A proline in the loop between a helix and a strand lay at the heart of the site on the target, a bacterial ABM domain-containing protein. The binder was an antibody Fv. Its structures and binding effects, however plausible, were computed and not measured.

Target sequence: MTSALIARYHVVPGNAARVEDALRAMAERVKADEPACLIYNANVDPDNENLYCLYEVYTDEDAVAAHRETPHFKEFIESIIVPVLEKRERELYRQVIG

Starting design: VH: QVQLQQSGPRLVRPSQTLSLTCAISGDSSPNTVYHESWIRQSPSRGLEWLGRTFANPPGLNDYAVSVKSRITVNPDTSRNQFTLQLNSVTPEDTALYYCARRIFDIESDDIEKKEYWGQGTLVTVSS VL: QSALTQPASVSGSPGQSITISCTGTSSDIGQYYIVNWYQQHPDKAPKVLLYEVSRRASGVSSRFSGSKSGNTASLTISGLQAEDQADYHCSSDAEDHGMVFGGGTKLTVL

Predicted complex (target, then binder):
């Protein structure tokens, strides 16, 4: 069942460029290596330069779980981005209209 | 609670390799993100960060420019340890060496950050 | 050589407030907010007091507060107590430079 994931990264001020560069590299690896990830969009709040919103769509929940185990998730998300986050929020939805 | 215990020689001769080990005990959650560092302290330079290794992937390391050509920091996740190797030491490498682990708790929305330091190992480099 | 400048010493009396400065450049403190403060008592390892300029580590008294303006971060200790007598270090973690420490400040409580 197709799943949508919304993630919000609250970046420690002054670190947005580092986060955005890592997300760009992450997105390239997701598109190359994760065929079950149908959409991977990183967005920034127009009124808060330190708030990023990831909109991700996967073929199923197993693909969401597999995404977190990839080498590029561990490198870019866990090792580069997480250390400069204040907060990370995640919401998982079942896609009913695509 | 999390404790870092350091071990290694306290006297090293010039031109040799300084090797130290930091063993971590207490709380070792498999879902915890962390990085591990070596820091040294001397009267002439104060606290000096030497380098760090990240939890994943293994081998993702940052090193201070001043020691970059001589240093290796290696994780040993099977023993919950990490090591410092500093090659070609001189008397200027005499210092009190600390290991540290910074843990990033990602289980909740707030990313809590905790930092634990070893007791320190005074290493003297002389003939 | 420390990239961050701290005063060598400061002093205060019990109950007073004191502030310790940590001055860097536009490429570290001026740009990045990963600025930490450490307390170090004699013969002990440093202990983190604040991270990310102003976030107190778990168990740290609200008497310790932090701020940043331009290229300078500041640690303020209010209601000074004898046990606050220690060395205080700042650090900055910058993409281009890795982690660097200040030279340290010895606080004497008189």
């Amino acid at each position: 069942m197709t799943s949508a994931l919304i993630a919000r990264y609250h970046v420690v001020p002054g670190n947005a460029a580092r986060v955005e560069d890592a997300l760009r590299a992450m997105a390239e690896r997701v598109k190359a290596d994760e065929p079950a990830c149908l959409i991977y969009n990183a967005n920034v709040d127009p009124d808060n330069e330190n708030l990023y919103c990831l909109y991700e769509v996967y073929t199923d929940e197993d693909a969401v779980a597999a995404h977190r185990e990839t080498p590029h998730f561990k490198e870019f998300i866990e090792s580069i981005i997480v250390p400069v986050l204040e907060k990370r929020e995640r919401e998982l939805y079942r896609q009913v209209i695509g | 609670q999390v404790q870092l215990q350091q071990s290694g020689p306290r006297l090293v001769r010039p031109s040799q390799t300084l090797s130290l080990t930091c063993a971590i005990s207490g709380d070792s959650s498999p879902n915890t993100v962390y990085h591990e560092s070596w820091i040294r302290q001397s009267p002439s330079r104060g606290l000096e960060w030497l380098g760090r290794t990240f939890a994943n992937p293994p081998g993702l390391n940052d090193y201070a420019v001043s020691v970059k050509s001589r240093i290796t920091v290696n994780p040993d996740t099977s023993r919950n340890q990490f090591t410092l190797q500093l090659n070609s030491v001189t008397p200027e490498d005499t210092a009190l060496y600390y290991c540290a682990r910074r843990i990033f708790d990602i289980e909740s929305d707030d990313i809590e950050k905790k930092e634990y330091w070893g007791q320190g190992t005074l290493v003297t480099v002389s003939s | 050589q420390s990239a961050l400048t701290q005063p060598a010493s400061v002093s205060g009396s019990p109950g007073q407030s004191i502030t310790i400065s940590c001055t860097g450049t536009s490429s570290d403190i001026g740009q990045y907010y990963i600025v930490n403060w450490y307390q170090q008592h004699p013969d002990k390892a440093p202990k983190v007091l604040l991270y990310e300029v102003s976030r107190r580590a778990s168990g740290v008294s609200s008497r310790f507060s932090g701020s940043k303006s331009g290229n300078t971060a500041s640690l303020t200790i209010s209601g000074l107590q004898a046990e606050d007598q220690a060395d205080y270090h700042c650090s900055s973690d910058a993409e281009d430079h890795g982690m660097v420490f200040g030279g340290g400040t010895k606080l004497t409580v008189l």

Binder residues are marked HC (heavy chain) or LC (light chain) and numbered sequentially along each chain; unmarked residues are the target's. Each design was compared with its parent, the best design up to that point.

The first design had isoleucine in place of HC Asp110, a CDR-H3 residue that grazed Glu86 and Lys87 on the target strand. Predicted affinity rose, and the change was kept. The isoleucine packed against Lys87, suggesting that a nonpolar group suited the lysine's hydrocarbon stem.

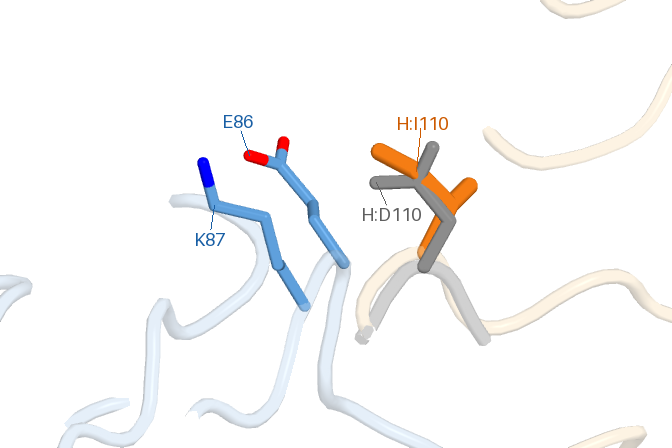
Isoleucine (orange) in place of HC Asp110 (gray), with target residues Glu86 and Lys87 (blue). These views use one predicted model apiece and draw its polar contacts as dashes; the discussion ignores those that don't recur across predictions.

Serine was put in place of HC Pro57, which rested against helix residue Glu75 from CDR-H2. The modeled complex was stabilized, and this design became the parent. Serine hydrogen-bonded to Ser79 and the backbone of Lys74 and Glu75. Proline cannot donate hydrogen bonds, and the new ones probably outweighed a lost backbone bond from HC Asn56 to Ser79.

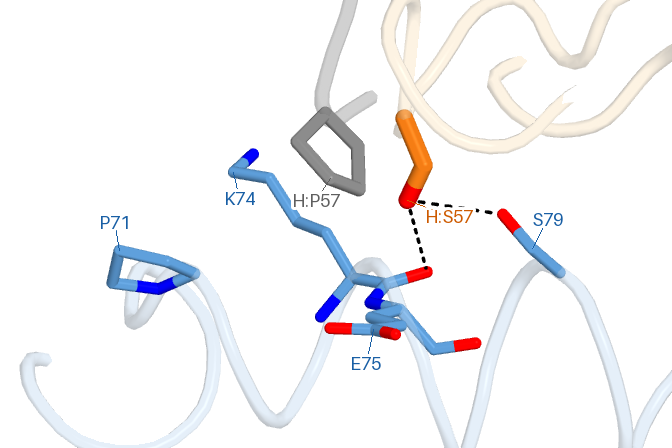
Serine in place of HC Pro57, with Lys74, Glu75 and Ser79.

One design combined arginine in place of HC Phe104, which packed against Val82 and Pro83, with proline in place of HC Lys113, which hydrogen-bonded to the Leu85 backbone. Together, these CDR-H3 changes appeared to strongly disfavor predicted binding. The pose shifted: arginine formed a salt bridge with Glu86 and bonded to the backbone of Leu85 and Glu86, while proline made no lasting contact. Losing either original interaction could have been responsible.

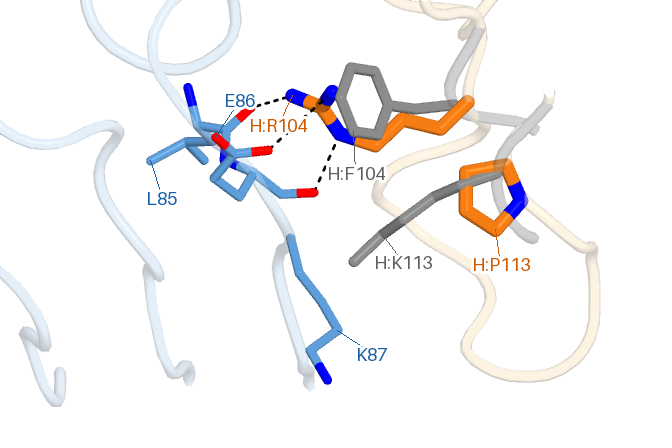
Arginine and proline in place of HC Phe104 and HC Lys113, with Leu85, Glu86 and Lys87 and the parent overlaid on the new pose.

In CDR-L1, aspartate was tried in place of LC Tyr33, which lay against Pro13 and shared a backbone hydrogen bond with it. Introducing it was predicted to lower binding sharply. Aspartate scarcely reached Pro13, and HC contacts with Val82, Leu85 and Lys87 disappeared. A short, charged group was probably a poor substitute for a ring against proline.

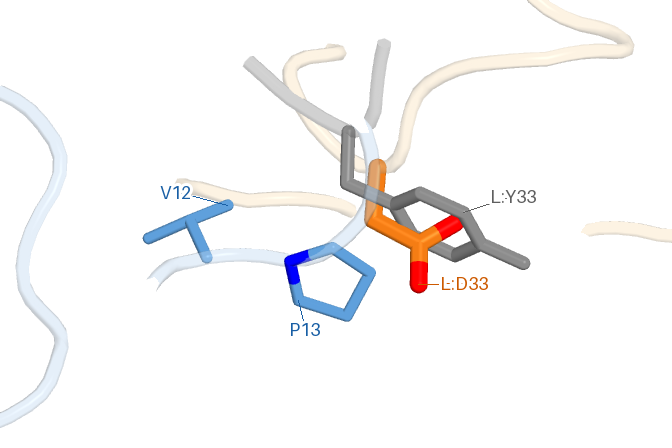
Aspartate in place of LC Tyr33, with Val12 and Pro13.

Another design carried isoleucine in place of HC Phe104, the ring on Val82 and Pro83. The result was a loss of predicted affinity. Isoleucine contacted both residues too, so hydrophobic contact alone seemed insufficient.

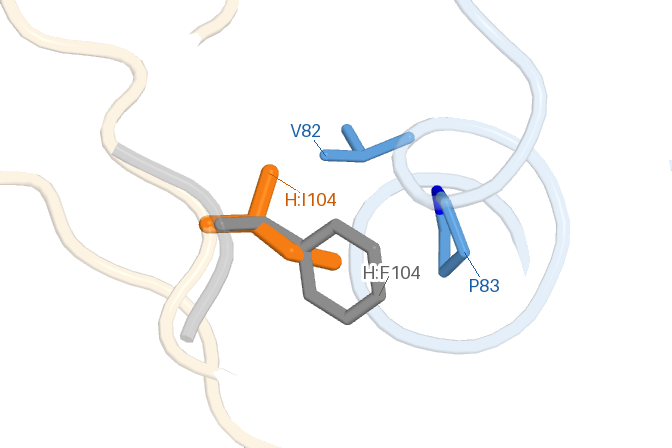
Isoleucine in place of HC Phe104, with Val82 and Pro83.

Leucine in place of HC Phe104 presented a different shape to the same two residues. When it was modeled, the complex was greatly destabilized. Packing on Val82 and Pro83 again persisted, leaving the size of the loss unexplained, although a broad, flat ring may have fitted better than either branched chain.

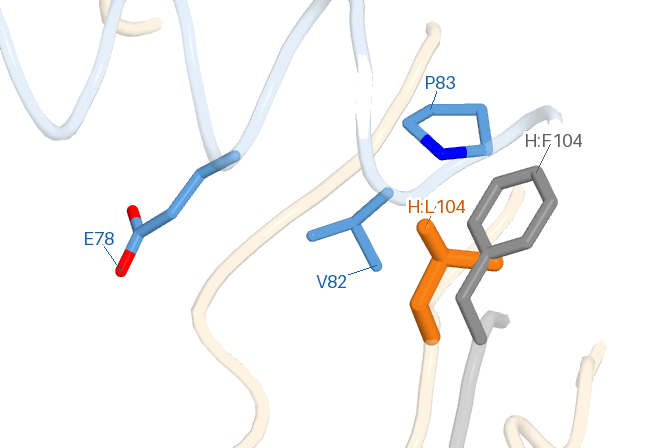
Leucine in place of HC Phe104, with Glu78, Val82 and Pro83.

Nearby, leucine went in place of HC Ile106, which in the parent only brushed Val82 and Arg88. Taken on its own, the change appeared to favor binding in the model, and it was carried forward. Leucine touched the same residues just as lightly, so the contacts did not explain the gain.

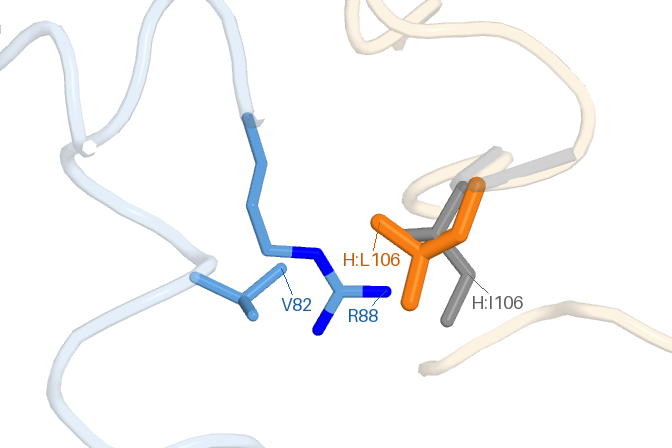
Leucine in place of HC Ile106, with Val82 and Arg88.

Arginine in place of HC Asn56 was paired with valine in place of LC Tyr32. The asparagine had contacted Lys74 and hydrogen-bonded to Glu78, and the tyrosine had rested on Gly14. The pair was predicted to leave binding about the same, and the parent was retained. Arginine stayed on Lys74 and formed a salt bridge with Glu78, HC Leu60 met Glu75, and valine had no persistent contact. The changes may have offset each other, or both may have mattered little.

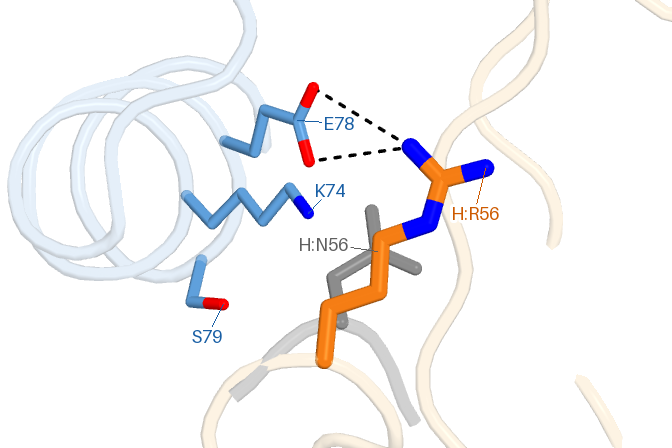
Arginine in place of HC Asn56, with Lys74, Glu78 and Ser79.

In CDR-L3, serine stood in place of LC Glu95, which lay against Arg18 and near the like-charged Asp21. Predicted affinity was roughly level, and the change was not kept. Serine barely reached Arg18, so relief from repulsion may have balanced lost packing.

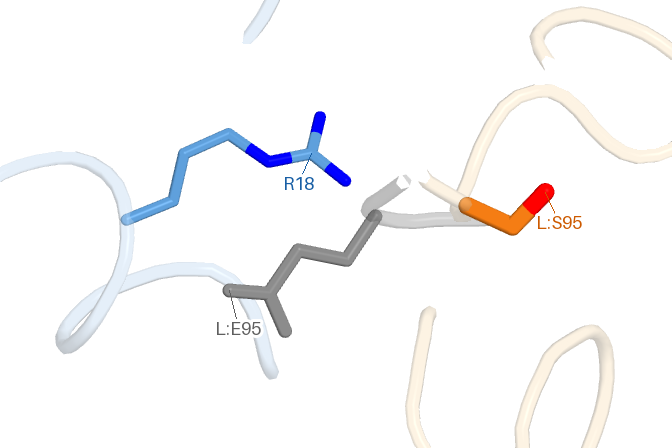
Serine in place of LC Glu95, with Arg18.

Arginine was then tried in place of HC Ile110, which in this parent touched Glu86 and Lys87 only lightly. The modeled complex was markedly destabilized. Arginine's contacts were similarly faint, while Arg18 lost its packing with LC Glu95 and gained a salt bridge to LC Asp93. These contacts gave no clear cause, but both charged residues had now ranked below isoleucine, suggesting a nonpolar preference.

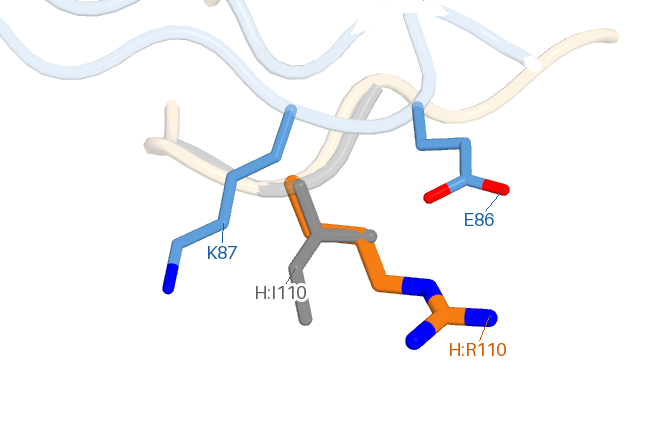
Arginine in place of HC Ile110, with Glu86 and Lys87.

Lysine in place of HC Leu106, which skimmed Val82 and Arg88, came with histidine in place of LC Arg55, a CDR-L2 residue at the fringe of Glu86. Taken together, they appeared to disfavor computed binding. Lysine gained a salt bridge to Glu78 and a backbone hydrogen bond to Arg88, while histidine held no stable contact. HC Phe104 left Val82, and HC Ser57 lost its bond to Glu75. Those losses may have outweighed the gains, though neither change was isolated.

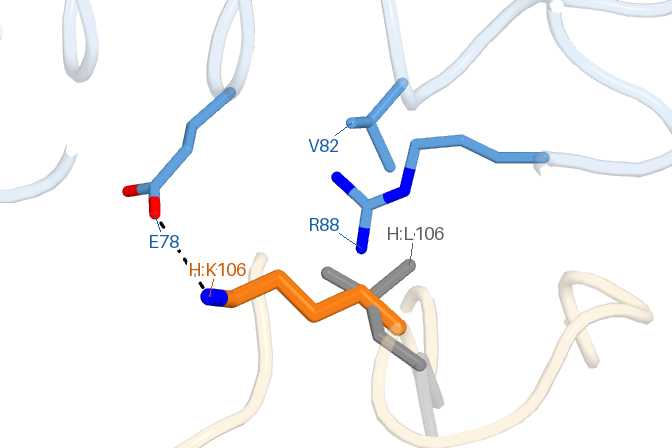
Lysine in place of HC Leu106, with Glu78, Val82 and Arg88.

Leucine was put in place of LC Glu95, the acid beside Arg18 and Asp21. Introducing it was expected to leave binding essentially intact, and the parent stood. Leucine packed against Pro83 instead. With acidic, small polar and hydrophobic residues faring alike, this position seemed permissive.

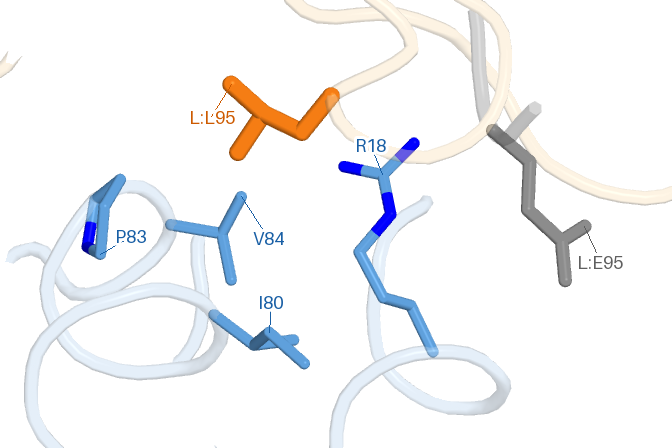
Leucine in place of LC Glu95, with Arg18, Ile80, Pro83 and Val84 and the parent overlaid on the new pose.

A further design had isoleucine in place of LC Tyr33, which covered Pro13. Predicted affinity fell. Isoleucine made no consistent target contact, although HC Lys113 gained a bond to the Pro83 backbone and LC Glu52 no longer sat near the like-charged Glu86. As with aspartate, the likely cost was the missing ring on Pro13.

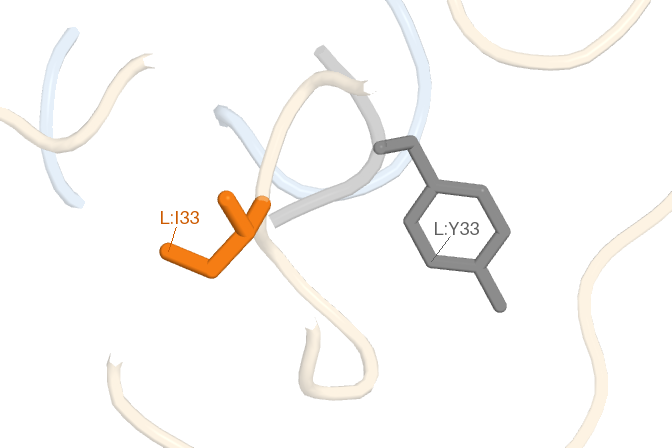
Isoleucine in place of LC Tyr33, with the parent overlaid on the new pose.

Phenylalanine went in place of HC Asn56, the CDR-H2 partner of Lys74 and Glu78. When it was modeled, the complex was about as stable as before, and the change was not adopted. The ring only grazed Lys74. Glu75 lost its bond to HC Ser57 but gained packing from HC Leu60, and LC Tyr32 left Gly14. The asparagine's hydrogen bond to Glu78 therefore seemed dispensable.

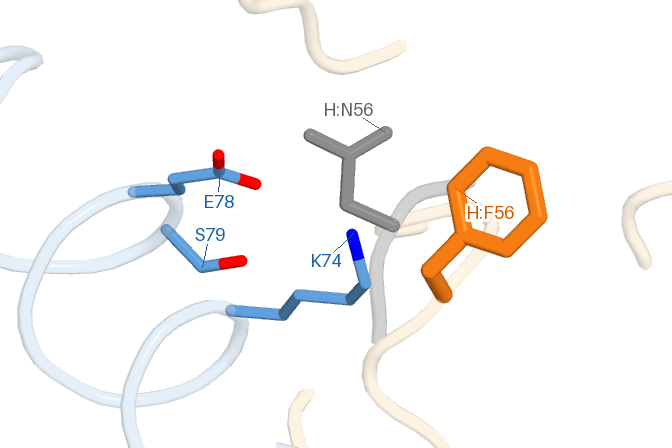
Phenylalanine in place of HC Asn56, with Lys74, Glu78 and Ser79.

Valine in place of HC Ile111 was combined with lysine in place of LC Gln31. The isoleucine had packed along Leu85, Glu86 and Lys87, bonding backbone to backbone with Glu86, while the glutamine had brushed Pro13 and Gly14. Jointly, the changes appeared to favor predicted binding, and both entered the parent. Each new residue kept its predecessor's contacts; elsewhere, HC Leu106 settled onto Val82 and HC Ser57 lost its bond to Glu75. Closer hydrophobic packing may have helped, but neither change could be credited alone.

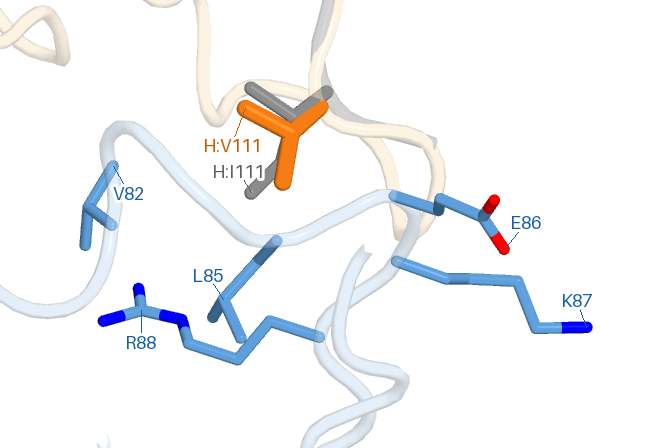
Valine in place of HC Ile111, with Val82 and Leu85 through Arg88.

Arginine was tried in place of LC Tyr32, which by now lay against Arg18. Introducing it was predicted to lower binding severely. The model gave no reliable placement from which to read contacts. Repulsion from Arg18 was a possible cause, consistent with the earlier tolerance of uncharged valine in a paired design.

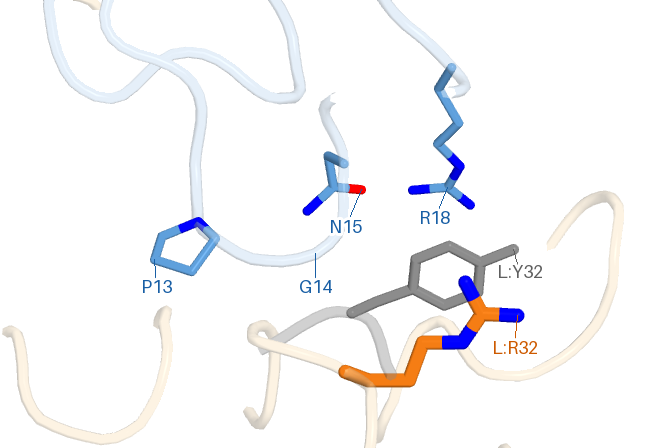
Arginine in place of LC Tyr32, overlaid on the parent's pose, with Pro13, Gly14, Asn15 and Arg18.

Arginine in place of HC Leu60, which packed against Ile80, accompanied isoleucine in place of HC Val111, which lay along Leu85, Glu86 and Lys87. This design lost predicted affinity. Isoleucine preserved the valine's contacts, but arginine sat near the like-charged Arg18, HC Ser57 lost its bonds to Lys74 and Ser79, and HC Leu106 came off Val82. Repulsion, the return to isoleucine or both may have contributed.

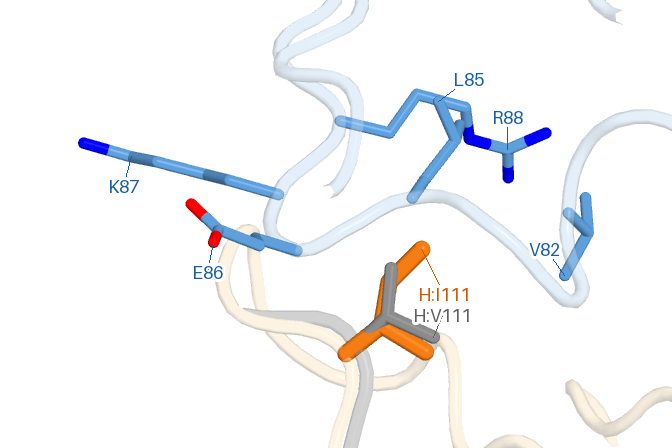
Isoleucine in place of HC Val111, with Val82 and Leu85 through Arg88.

The best design overall differed from the start by HC Ser57, HC Leu106, HC Ile110, HC Val111 and LC Lys31. It ranked far above the start, and its interface was predicted with confidence.

Final design: VH: QVQLQQSGPRLVRPSQTLSLTCAISGDSSPNTVYHESWIRQSPSRGLEWLGRTFANSPGLNDYAVSVKSRITVNPDTSRNQFTLQLNSVTPEDTALYYCARRIFDLESDIVEKKEYWGQGTLVTVSS VL: QSALTQPASVSGSPGQSITISCTGTSSDIGKYYIVNWYQQHPDKAPKVLLYEVSRRASGVSSRFSGSKSGNTASLTISGLQAEDQADYHCSSDAEDHGMVFGGGTKLTVL

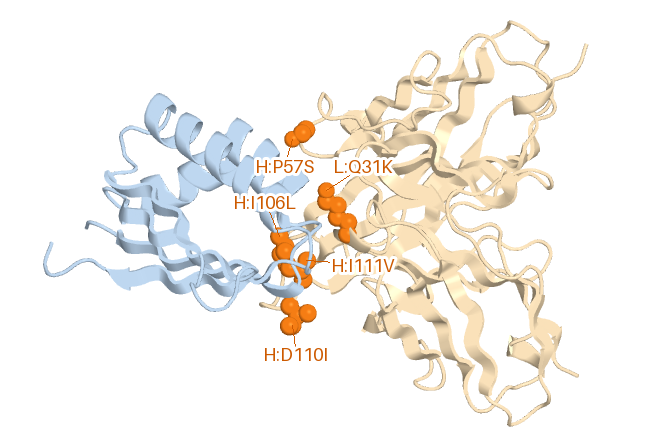
The final complex, with the target pale blue, the binder pale orange and side chains that differ from the start as orange spheres.

The predictions favored aromatic rings against the target's prolines: HC Phe104 on Val82 and Pro83, and LC Tyr33 on Pro13. In the best design, CDR-H3 followed the target strand through backbone bonds from HC Asp109 to Arg88 and from HC Val111 to Glu86, while HC Lys113 held the Leu85 backbone. Nonpolar side chains were preferred at HC 106, by Val82, and HC 110, by Lys87, and a small hydrogen-bond donor at HC 57 suited the helix at Lys74 and Ser79. HC 56 and LC 95 tolerated varied chemistry. The predictions argued against replacing either ring with an aliphatic or charged residue and against charge at HC 110. More tentatively, they disfavored positive charge near Arg18, at LC 32 or HC 60, and salt bridges gained at the expense of packing on Val82 and Pro83.